Reshaping a nanobody against a bacterial DNA glycosylase

The surface this nanobody covers is a patch of beta strands, where small and hydrophobic side chains lie among charged ones, together with an acidic stretch near the start of the chain. It belongs to a 3-methyladenine DNA glycosylase/8-oxoguanine DNA glycosylase from Burkholderiaceae.

The target sequence, possibly a single domain, is: MSAVQRTDEVPEPAEDASATLELPFRAPYDWPRMLRFLAGRATPGVEAVEDGAWLRAIDFNGASGTLAVRRHARKRCLVAQIDGPVSRHAAALAAPLGRVFDIHANPAAIAGGLGADPWLGPLVTAAPGLRVPGAWSGF

The starting nanobody is: EVQLVESGGGLVQTGDSLRLSCAASGSFFPLRNFAWFRQAPGKQRELVARVSHQGKTNYADFAKVRFTISRDTAKQTVYLQMSSLRPEDTAVYYCAVKLFGEYYWGQGTQVTVSS

Computed backbone of the complex, before any changes:
């Protein structure tokens, strides 16, 4: 499949606008486990997990669009593709996306702090890179 | 893997109507944005119409009055209803889906409008 060829002299309509955010995380990050968790709670018609990505309809500051998040193949970051009019607000979406995917968590500190806990330690040790997904309110 | 299969093209006369269909599979249809593009001989592929996952539509200027894009989630199908066809509408028409910021499209269906 090929990318769409747009005329150079015509501005891109708002519905065709897009933006990309990179969301760096400290390794390890258990992306497959995060996707399984999100798939289990996905709201029908609003969000889905597909082909290694989390998909969601969003509305933000009166602008609508869609969001697809996947792990970068080589870099230690998630990649959020934002499509539609909402993409003009991409920078403002970085913080809430970081909270949803818990990208600022420090896995070494979590393992060190919780690894000794008799109840939680085995869970943390068995699942390096485990993250606690945040709520996605209003999107 | 997403698959788009266009149908409904053919040879018609000036003034005729024609409905193009695009069967989409292999993607989560409710969250996807679709479009129709066309490419006339010797010209670049150009947008005809698009429909968002919410059903919002946009049209190229030449299409605003004469063409209607629609989608049917239950049938996983996107349509382009074309009316008052003119010879300049002769082109290969492509259904497209937007994936990760880029459009992907099928093989196309030929529409030929004779005078």
């Amino acid at each position: 499949m090929s990318a769409v060829q747009r005329t150079d002299e015509v501005p891109e309509p708002a519905e065709d606008a897009s933006a990309t955010l990179e969301l760096p995380f400290r390794a390890p990050y258990d992306w497959p486990r995060m996707l399984r968790f999100l798939a289990g709670r996905a709201t029908p018609g609003v969000e889905a997990v597909e082909d290694g990505a989390w998909l969601r309809a969003i509305d933000f500051n009166g602008a609508s669009g869609t969001l697809a998040v996947r792990r970068h193949a080589r870099k230690r970051c998630l990649v959020a593709q934002i499509d539609g009019p909402v993409s003009r607000h991409a920078a403002a979406l970085a913080a809430p996306l970081g909270r949803v995917f818990d990208i600022h968590a420090n896995p070494a500190a979590i393992a060190g702090g919780l690894g000794a806990d008799p109840w939680l330690g085995p869970l943390v040790t068995a699942a390096p890179g485990l993250r606690v997904p945040g709520a996605w309110s209003g999107f | 893997e997403v698959q788009l299969v266009e149908s409904g093209g053919g040879l018609v006369q000036t003034g005729d109507s024609l409905r193009l269909s695009c069967a989409a599979s292999g993607s989560f249809f409710p969250l996807r944005n679709f479009a129709w593009f066309r490419q006339a001989p010797g010209k670049q592929r150009e947008l005809v119409a698009r429909v968002s996952h919410q059903g919002k539509t946009n049209y190229a200027d030449f299409a605003k009055v004469r063409f209607t894009i629609s989608r049917d989630t239950a049938k996983q199908t996107v349509y382009l209803q074309m009316s008052s066809l003119r010879p300049e509408d002769t082109a290969v028409y492509y259904c497209a889906v937007k994936l990760f910021g880029e459009y992907y499209w099928g093989q196309g269906t030929q529409v030929t409008v004779s005078s």

All structures and binding outcomes here are computed predictions, unsupported by experiment. Residues are numbered sequentially along each chain, without an antibody scheme. Every replacement is in the nanobody, and each variant builds on the best design so far.

Is the Lys98 to Gln variant predicted to bind worse than the starting design? Yes, worse. Lys98, in CDR3, hydrogen bonds to the backbone of the target's Asp16, and with glutamine the nanobody cannot be placed reliably. A positive charge probably suits this acidic stretch, and the lysine stays.

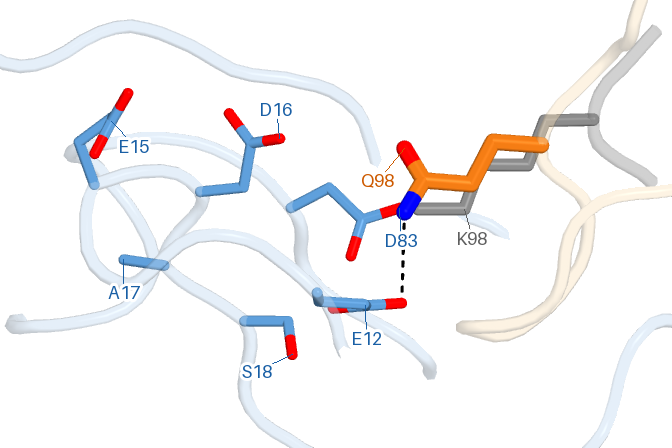
Lys98 to Gln near the target's Glu15 and Asp16, with the old side chain gray, the new one orange and target residues blue. Throughout, dashed lines are the polar contacts of just the one model drawn; some don't hold up in repeat predictions, and the text doesn't count them.

How do Arg50 to Glu and Ser52 to Arg, both in CDR2, affect the predicted favorability of binding? It goes down. Arg50 lies against the target's Pro13 and forms a salt bridge with its Asp16, while Ser52 only grazes its Glu15. The variant has no dependable pose. Repulsion between the new glutamate and Asp16 is plausible, though the two replacements cannot be separated.

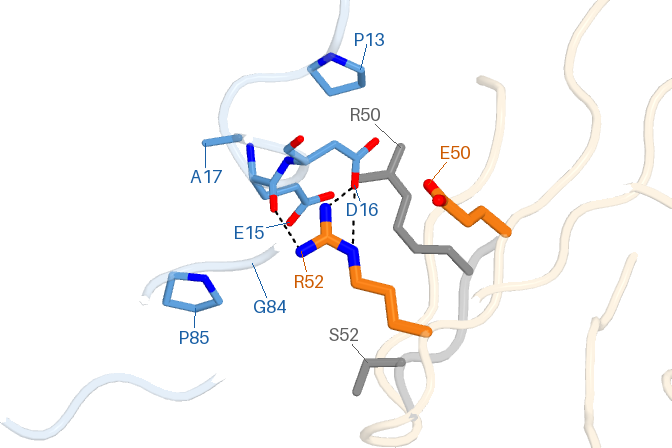
Arg50 to Glu and Ser52 to Arg beside the target's Pro13, Glu15 and Asp16.

Would Tyr104 to Ala impair recognition of the target? No, predicted recognition holds steady. Neither side chain makes a lasting target contact from this CDR3 position, although the pose moves. With nothing gained, the starting design stays.

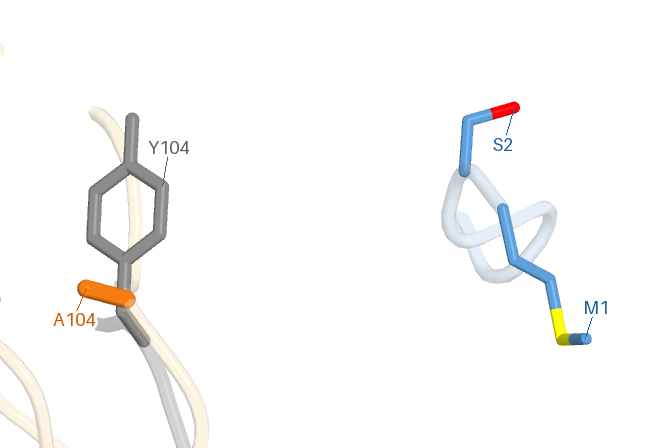
Tyr104 to Ala with the target's Met1 and Ser2.

Does a CDR3 variant with Lys98 to Glu and Glu102 to Arg bind worse in the prediction? Yes, far worse. Glu102 originally just brushes the target's Ala3, Lys98 bonds to its Asp16, and reversing both charges leaves the pose uncertain. As with glutamine, losing the lysine may be the problem, here compounded by putting an acid among acids.

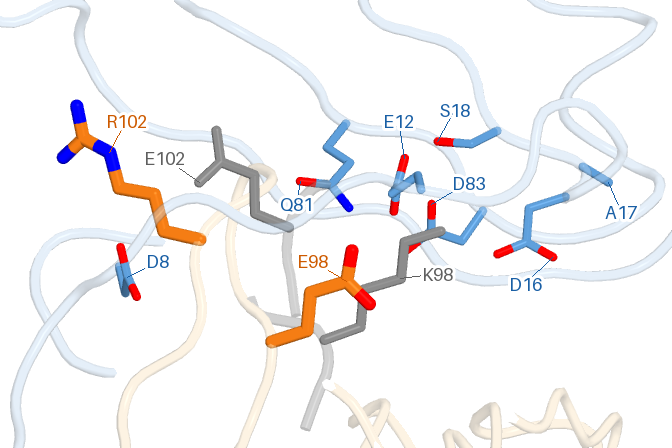
Lys98 to Glu and Glu102 to Arg with the target's Asp8, Glu12 and Asp16.

What do Phe100 to Trp and Tyr104 to Arg do to the computed favorability of binding? It rises sharply. In CDR3, Phe100 rests on the target's Ala53, Ala68, Arg70 and Gln81. Tryptophan keeps these and reaches Val69 too, while the nanobody's Lys98 gains packing against the target's Asp16. Arg104 finds no steady partner, so the broader ring is the likelier cause, though this pair cannot prove it. Both replacements carry forward.

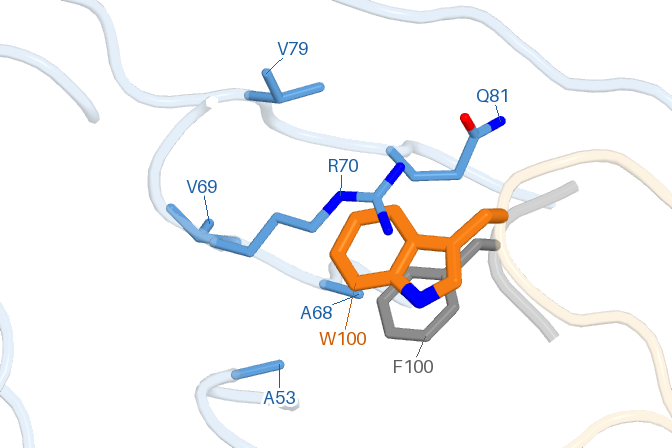
Phe100 to Trp among the target's Ala53, Ala68, Val69, Arg70 and Gln81.

Is it true that Phe28 to Ser would impair recognition? No, modelled recognition improves. This CDR1 phenylalanine leans on the target's Ala48, Val49, Glu50 and Leu55. Serine gives up that packing but keeps the backbone hydrogen bond to Glu50 and bonds to it through its side chain as well. The nanobody's Pro30 and Ser52 also settle against the target's Gly45 and Glu15, respectively. A small hydroxyl seems to suit the carboxylate, and Ser28 is kept.

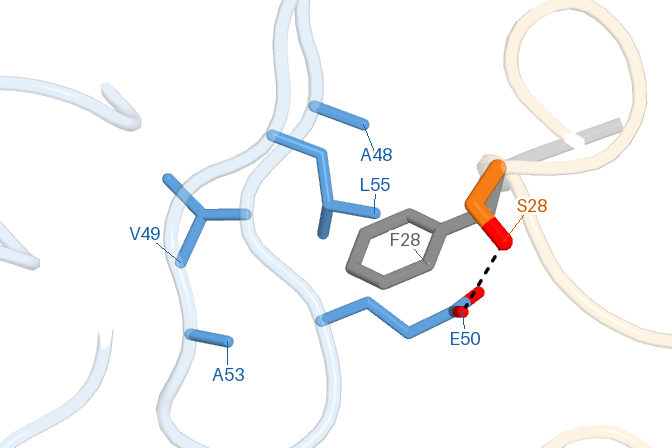
Phe28 to Ser beside the target's Ala48, Glu50 and Leu55.

Is a variant with Ser28 to Asp, Arg50 to Tyr and Ser52 to Arg expected to bind worse than the best design so far? Yes, much worse. Asp28 touches the target's Glu50 without serine's hydrogen bonds, and Tyr50 trades the salt bridge to its Asp16 for a hydrogen bond. Arg52 pairs with the target's Glu15 and Asp16, but the pose shifts and the nanobody's Arg32 loses its bridge to Glu50. The new charge pairs apparently cannot repay these losses.

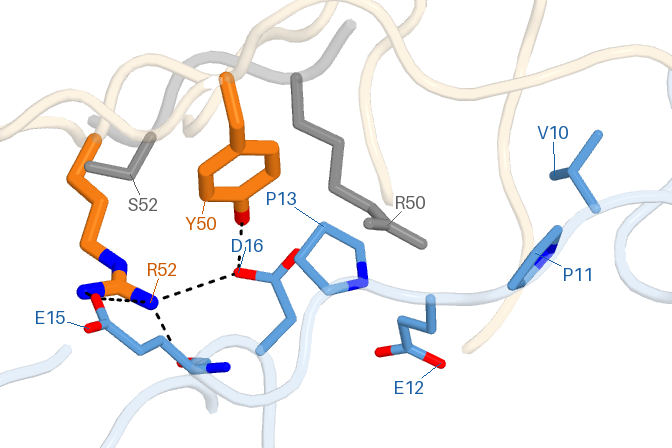
Arg50 to Tyr and Ser52 to Arg near the target's Pro13, Glu15 and Asp16.

How does Leu31 to Ser change the predicted favorability of binding? It falls steeply. From CDR1, leucine nestles among the target's Val46, Glu47, Leu55, Arg56 and Ala57. Serine offers only a hydrogen bond to the Val46 backbone, and the nanobody shifts. This spot appears to need hydrophobic bulk.

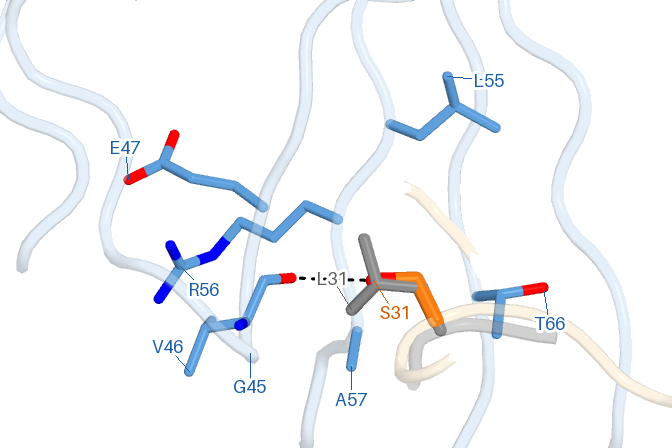
Leu31 to Ser among the target's Val46, Leu55 and Ala57.

Would Gly26 to Ala, Asn33 to Ile and Tyr103 to Val together impair recognition? Yes, severely, the prediction says. Position 26 hardly meets the target either way. However, Ile33 in CDR1 loses asparagine's hydrogen bond to the target's Glu15 backbone, Val103 in CDR3 loses tyrosine's bond to its Asp16, and the nanobody's Lys98 no longer forms a salt bridge there. Stripping polar partners from the acidic stretch probably does the damage.

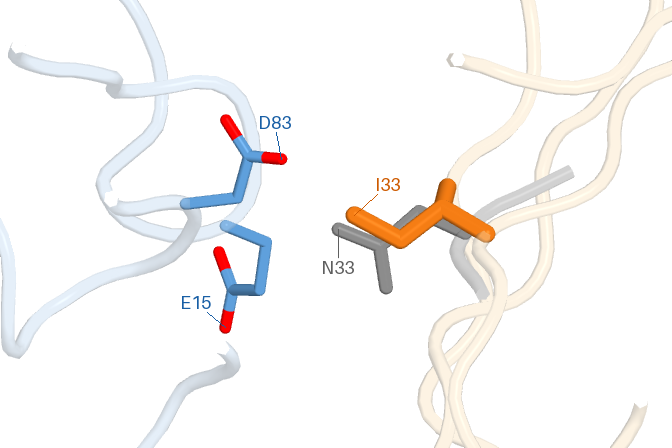
Asn33 to Ile with the target's Glu15 and Asp83.

Is the Leu31 to Glu variant a poorer binder in the model? Yes, far poorer. Leucine's packing around the target's Val46 and Leu55 gives way to an unreliable pose. Burying a charge beside the target's Glu47 is likely costly, and the result agrees with the serine variant.

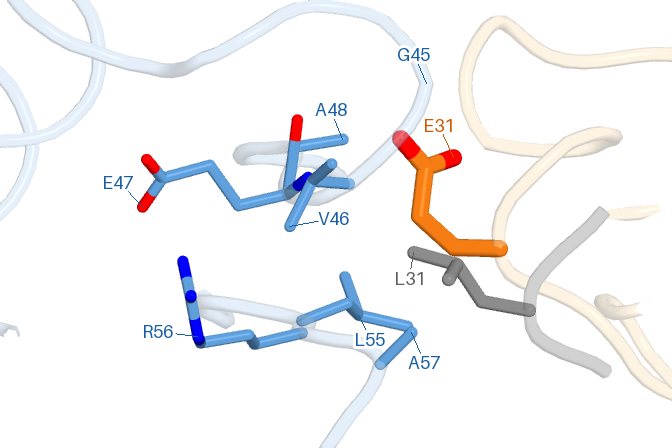
Leu31 to Glu near the target's Val46, Glu47 and Leu55.

What happens to the computed favorability of binding with Gly26 to His? It drops. This CDR1 glycine skims the target's Glu50, whereas histidine packs against it and forms a hydrogen bond. Elsewhere, the nanobody's Ser27 gains a bond to Glu50 and its Ser52 leaves the target's Glu15. The contacts do not readily explain the decline.

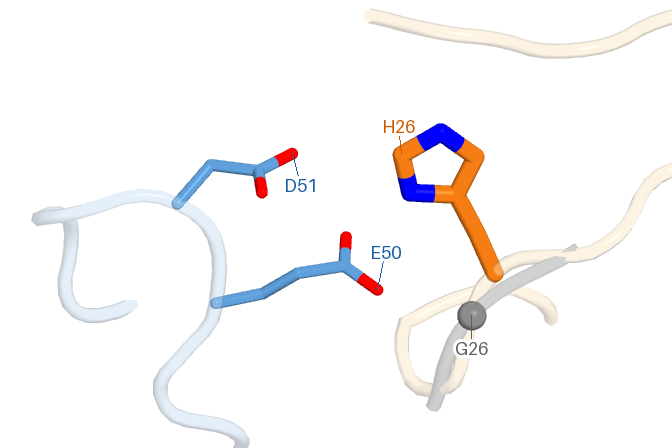
Gly26 to His beside the target's Glu50 and Asp51.

Does Ser27 to Met harm recognition? Yes, predicted recognition suffers. Serine's backbone hydrogen bond to the target's Glu50 disappears, leaving methionine scarcely in contact, and the nanobody's Glu1 loses its backbone bond to the target's Asp51. The replacement may disturb how CDR1 lies here.

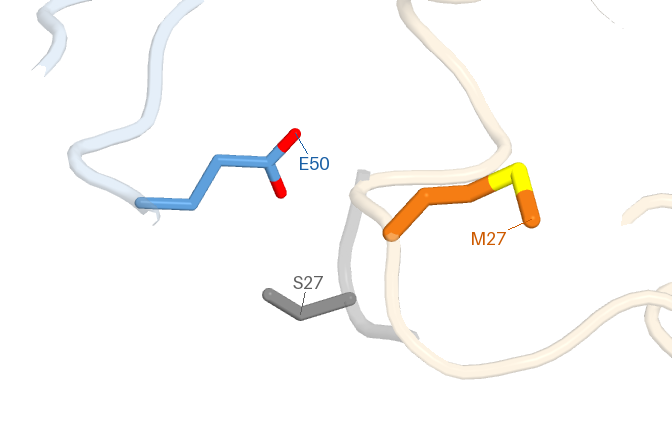
Ser27 to Met near the target's Glu50, with the old binder laid onto the new pose.

Is a variant with Ser27 to Arg, His53 to Tyr and Tyr59 to Phe predicted to bind worse? No, it is better. Arg27 preserves the backbone bond to the target's Glu50 and adds packing on its Ala48. In CDR2, Tyr53 covers the target's Gly65 and Thr66 as histidine does, and adds a hydrogen bond to the Gly65 backbone. Phe59 merely brushes the target's Val10. No single replacement can claim the gain, and all three carry forward.

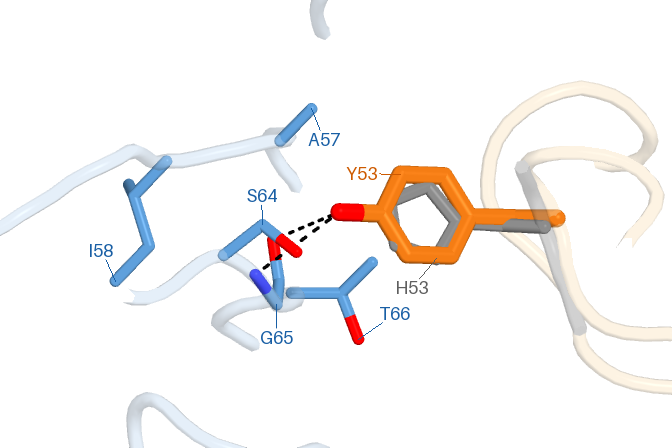
His53 to Tyr beside the target's Ser64, Gly65 and Thr66.

How does the modelled favorability of binding respond to Arg27 to Phe and Tyr53 to Asn? It falls a long way. Phe27 loses the hold on the target's Ala48 and Glu50, and neighboring Ser28 loses a bond to Glu50 too. Asn53 retains only the target's Thr66, perhaps being too short to reach Gly65. Either replacement could be responsible.

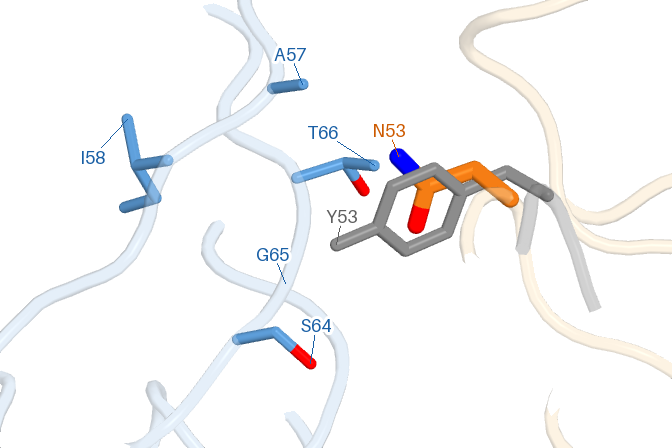
Tyr53 to Asn with the target's Ala57, Gly65 and Thr66.

Would Leu31 to Ile with Trp100 to Tyr weaken recognition? Yes, it is predicted to. Isoleucine keeps the target's Val46, Leu55 and Arg56 but misses Glu47 and Ala57, while tyrosine gives up the target's Val69. Both are chemically conservative, which suggests that shape matters at one or both sites.

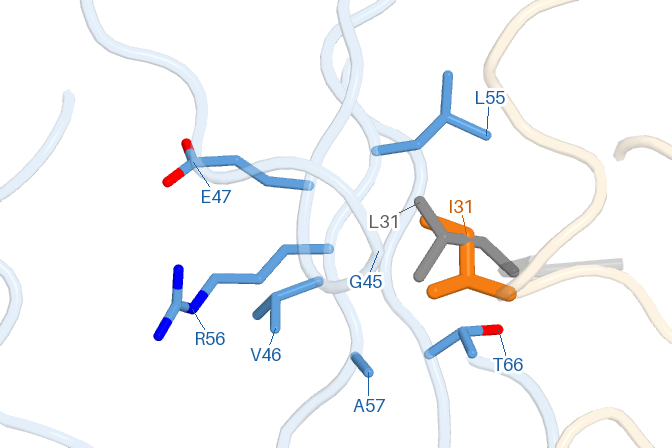
Leu31 to Ile among the target's Val46, Glu47, Leu55 and Ala57.

Is computed binding worse with Gly26 to Asn, Arg50 to Pro and Trp100 to Tyr? Yes, by a wide margin. Position 26 stays peripheral, but proline loses arginine's salt bridges to the target's Glu12 and Asp16. Tyr100 misses the target's Ala53 and Val69, and the pose moves. The lost charge pairing is a likely contributor.

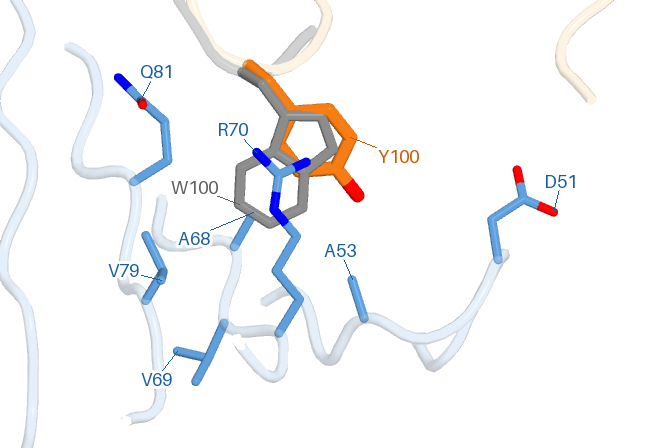
Trp100 to Tyr near the target's Ala53, Val69 and Arg70.

Where do Gly26 to Tyr and Arg32 to Val take the expected favorability of binding? Downward. Tyrosine adds packing against the target's Glu50, but valine removes the CDR1 salt bridge to that residue and only grazes the target's Leu55. New hydrogen bonds from the nanobody's Arg27 and Asn33 to the target backbone seem insufficient to compensate.

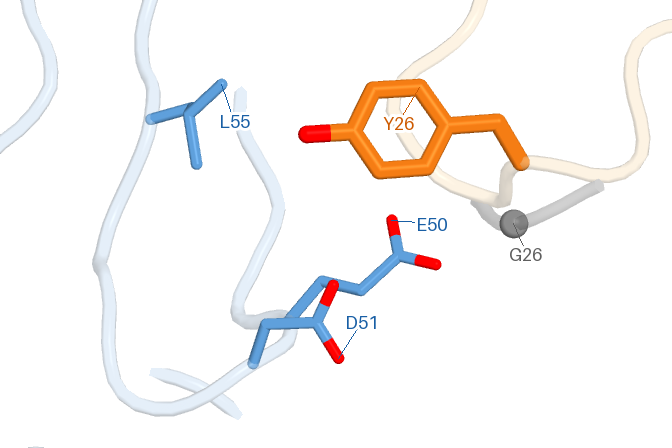
Gly26 to Tyr with the target's Glu50, Asp51 and Leu55.

Would changing Trp100 to Phe impair recognition? Yes, predicted recognition declines. The smaller ring loses the target's Val69, and the nanobody's Lys98 and Tyr103 lose their respective salt bridge and hydrogen bond to the target's Asp16. Since Arg104 remains, this variant shows that tryptophan itself contributes.

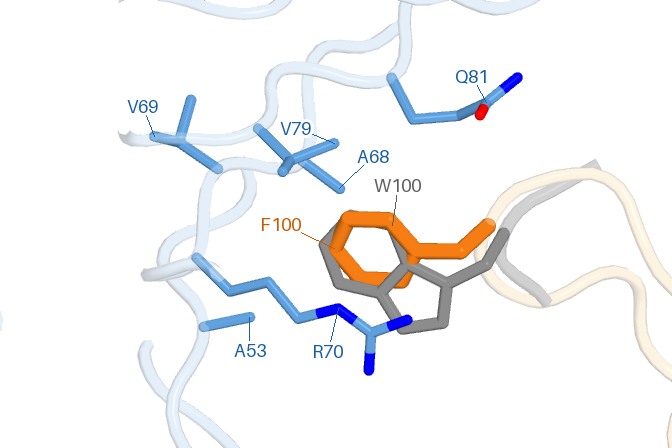
Trp100 to Phe among the target's Ala68, Val69, Arg70 and Gln81.

The best design overall combines Ser27 to Arg, Phe28 to Ser, His53 to Tyr, Tyr59 to Phe, Phe100 to Trp and Tyr104 to Arg. It is predicted to bind far better than the start, with a confidently modelled interface.

Its sequence is: EVQLVESGGGLVQTGDSLRLSCAASGRSFPLRNFAWFRQAPGKQRELVARVSYQGKTNFADFAKVRFTISRDTAKQTVYLQMSSLRPEDTAVYYCAVKLWGEYRWGQGTQVTVSS

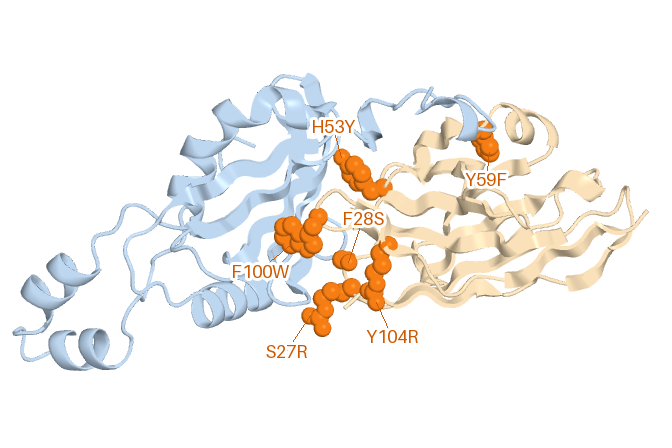
The final complex, with the target pale blue, the nanobody pale orange and side chains that differ from the start as orange spheres.

Against this target, the predictions favor well-fitted hydrophobic anchors on the strands: leucine at nanobody position 31 and tryptophan at 100. Around the target's Glu50, they favor a small hydrogen bond donor at 28, an intact backbone bond from 27 and a positive charge at 32. Along the acidic stretch, they favor the nanobody's Arg50 and Lys98, supported by polar Asn33 and Tyr103, while Tyr53 suits the target's Gly65. The evidence is most direct for Ser28, Leu31, Lys98 and Trp100, each tested alone.

The predictions disfavor polar residues at 31, acids facing the target's acids, and nonpolar replacements for their hydrogen bond partners. No variant that enlarges Gly26 helps, even when it adds contacts, so a new contact is best judged alongside whatever the rest of the interface gives up.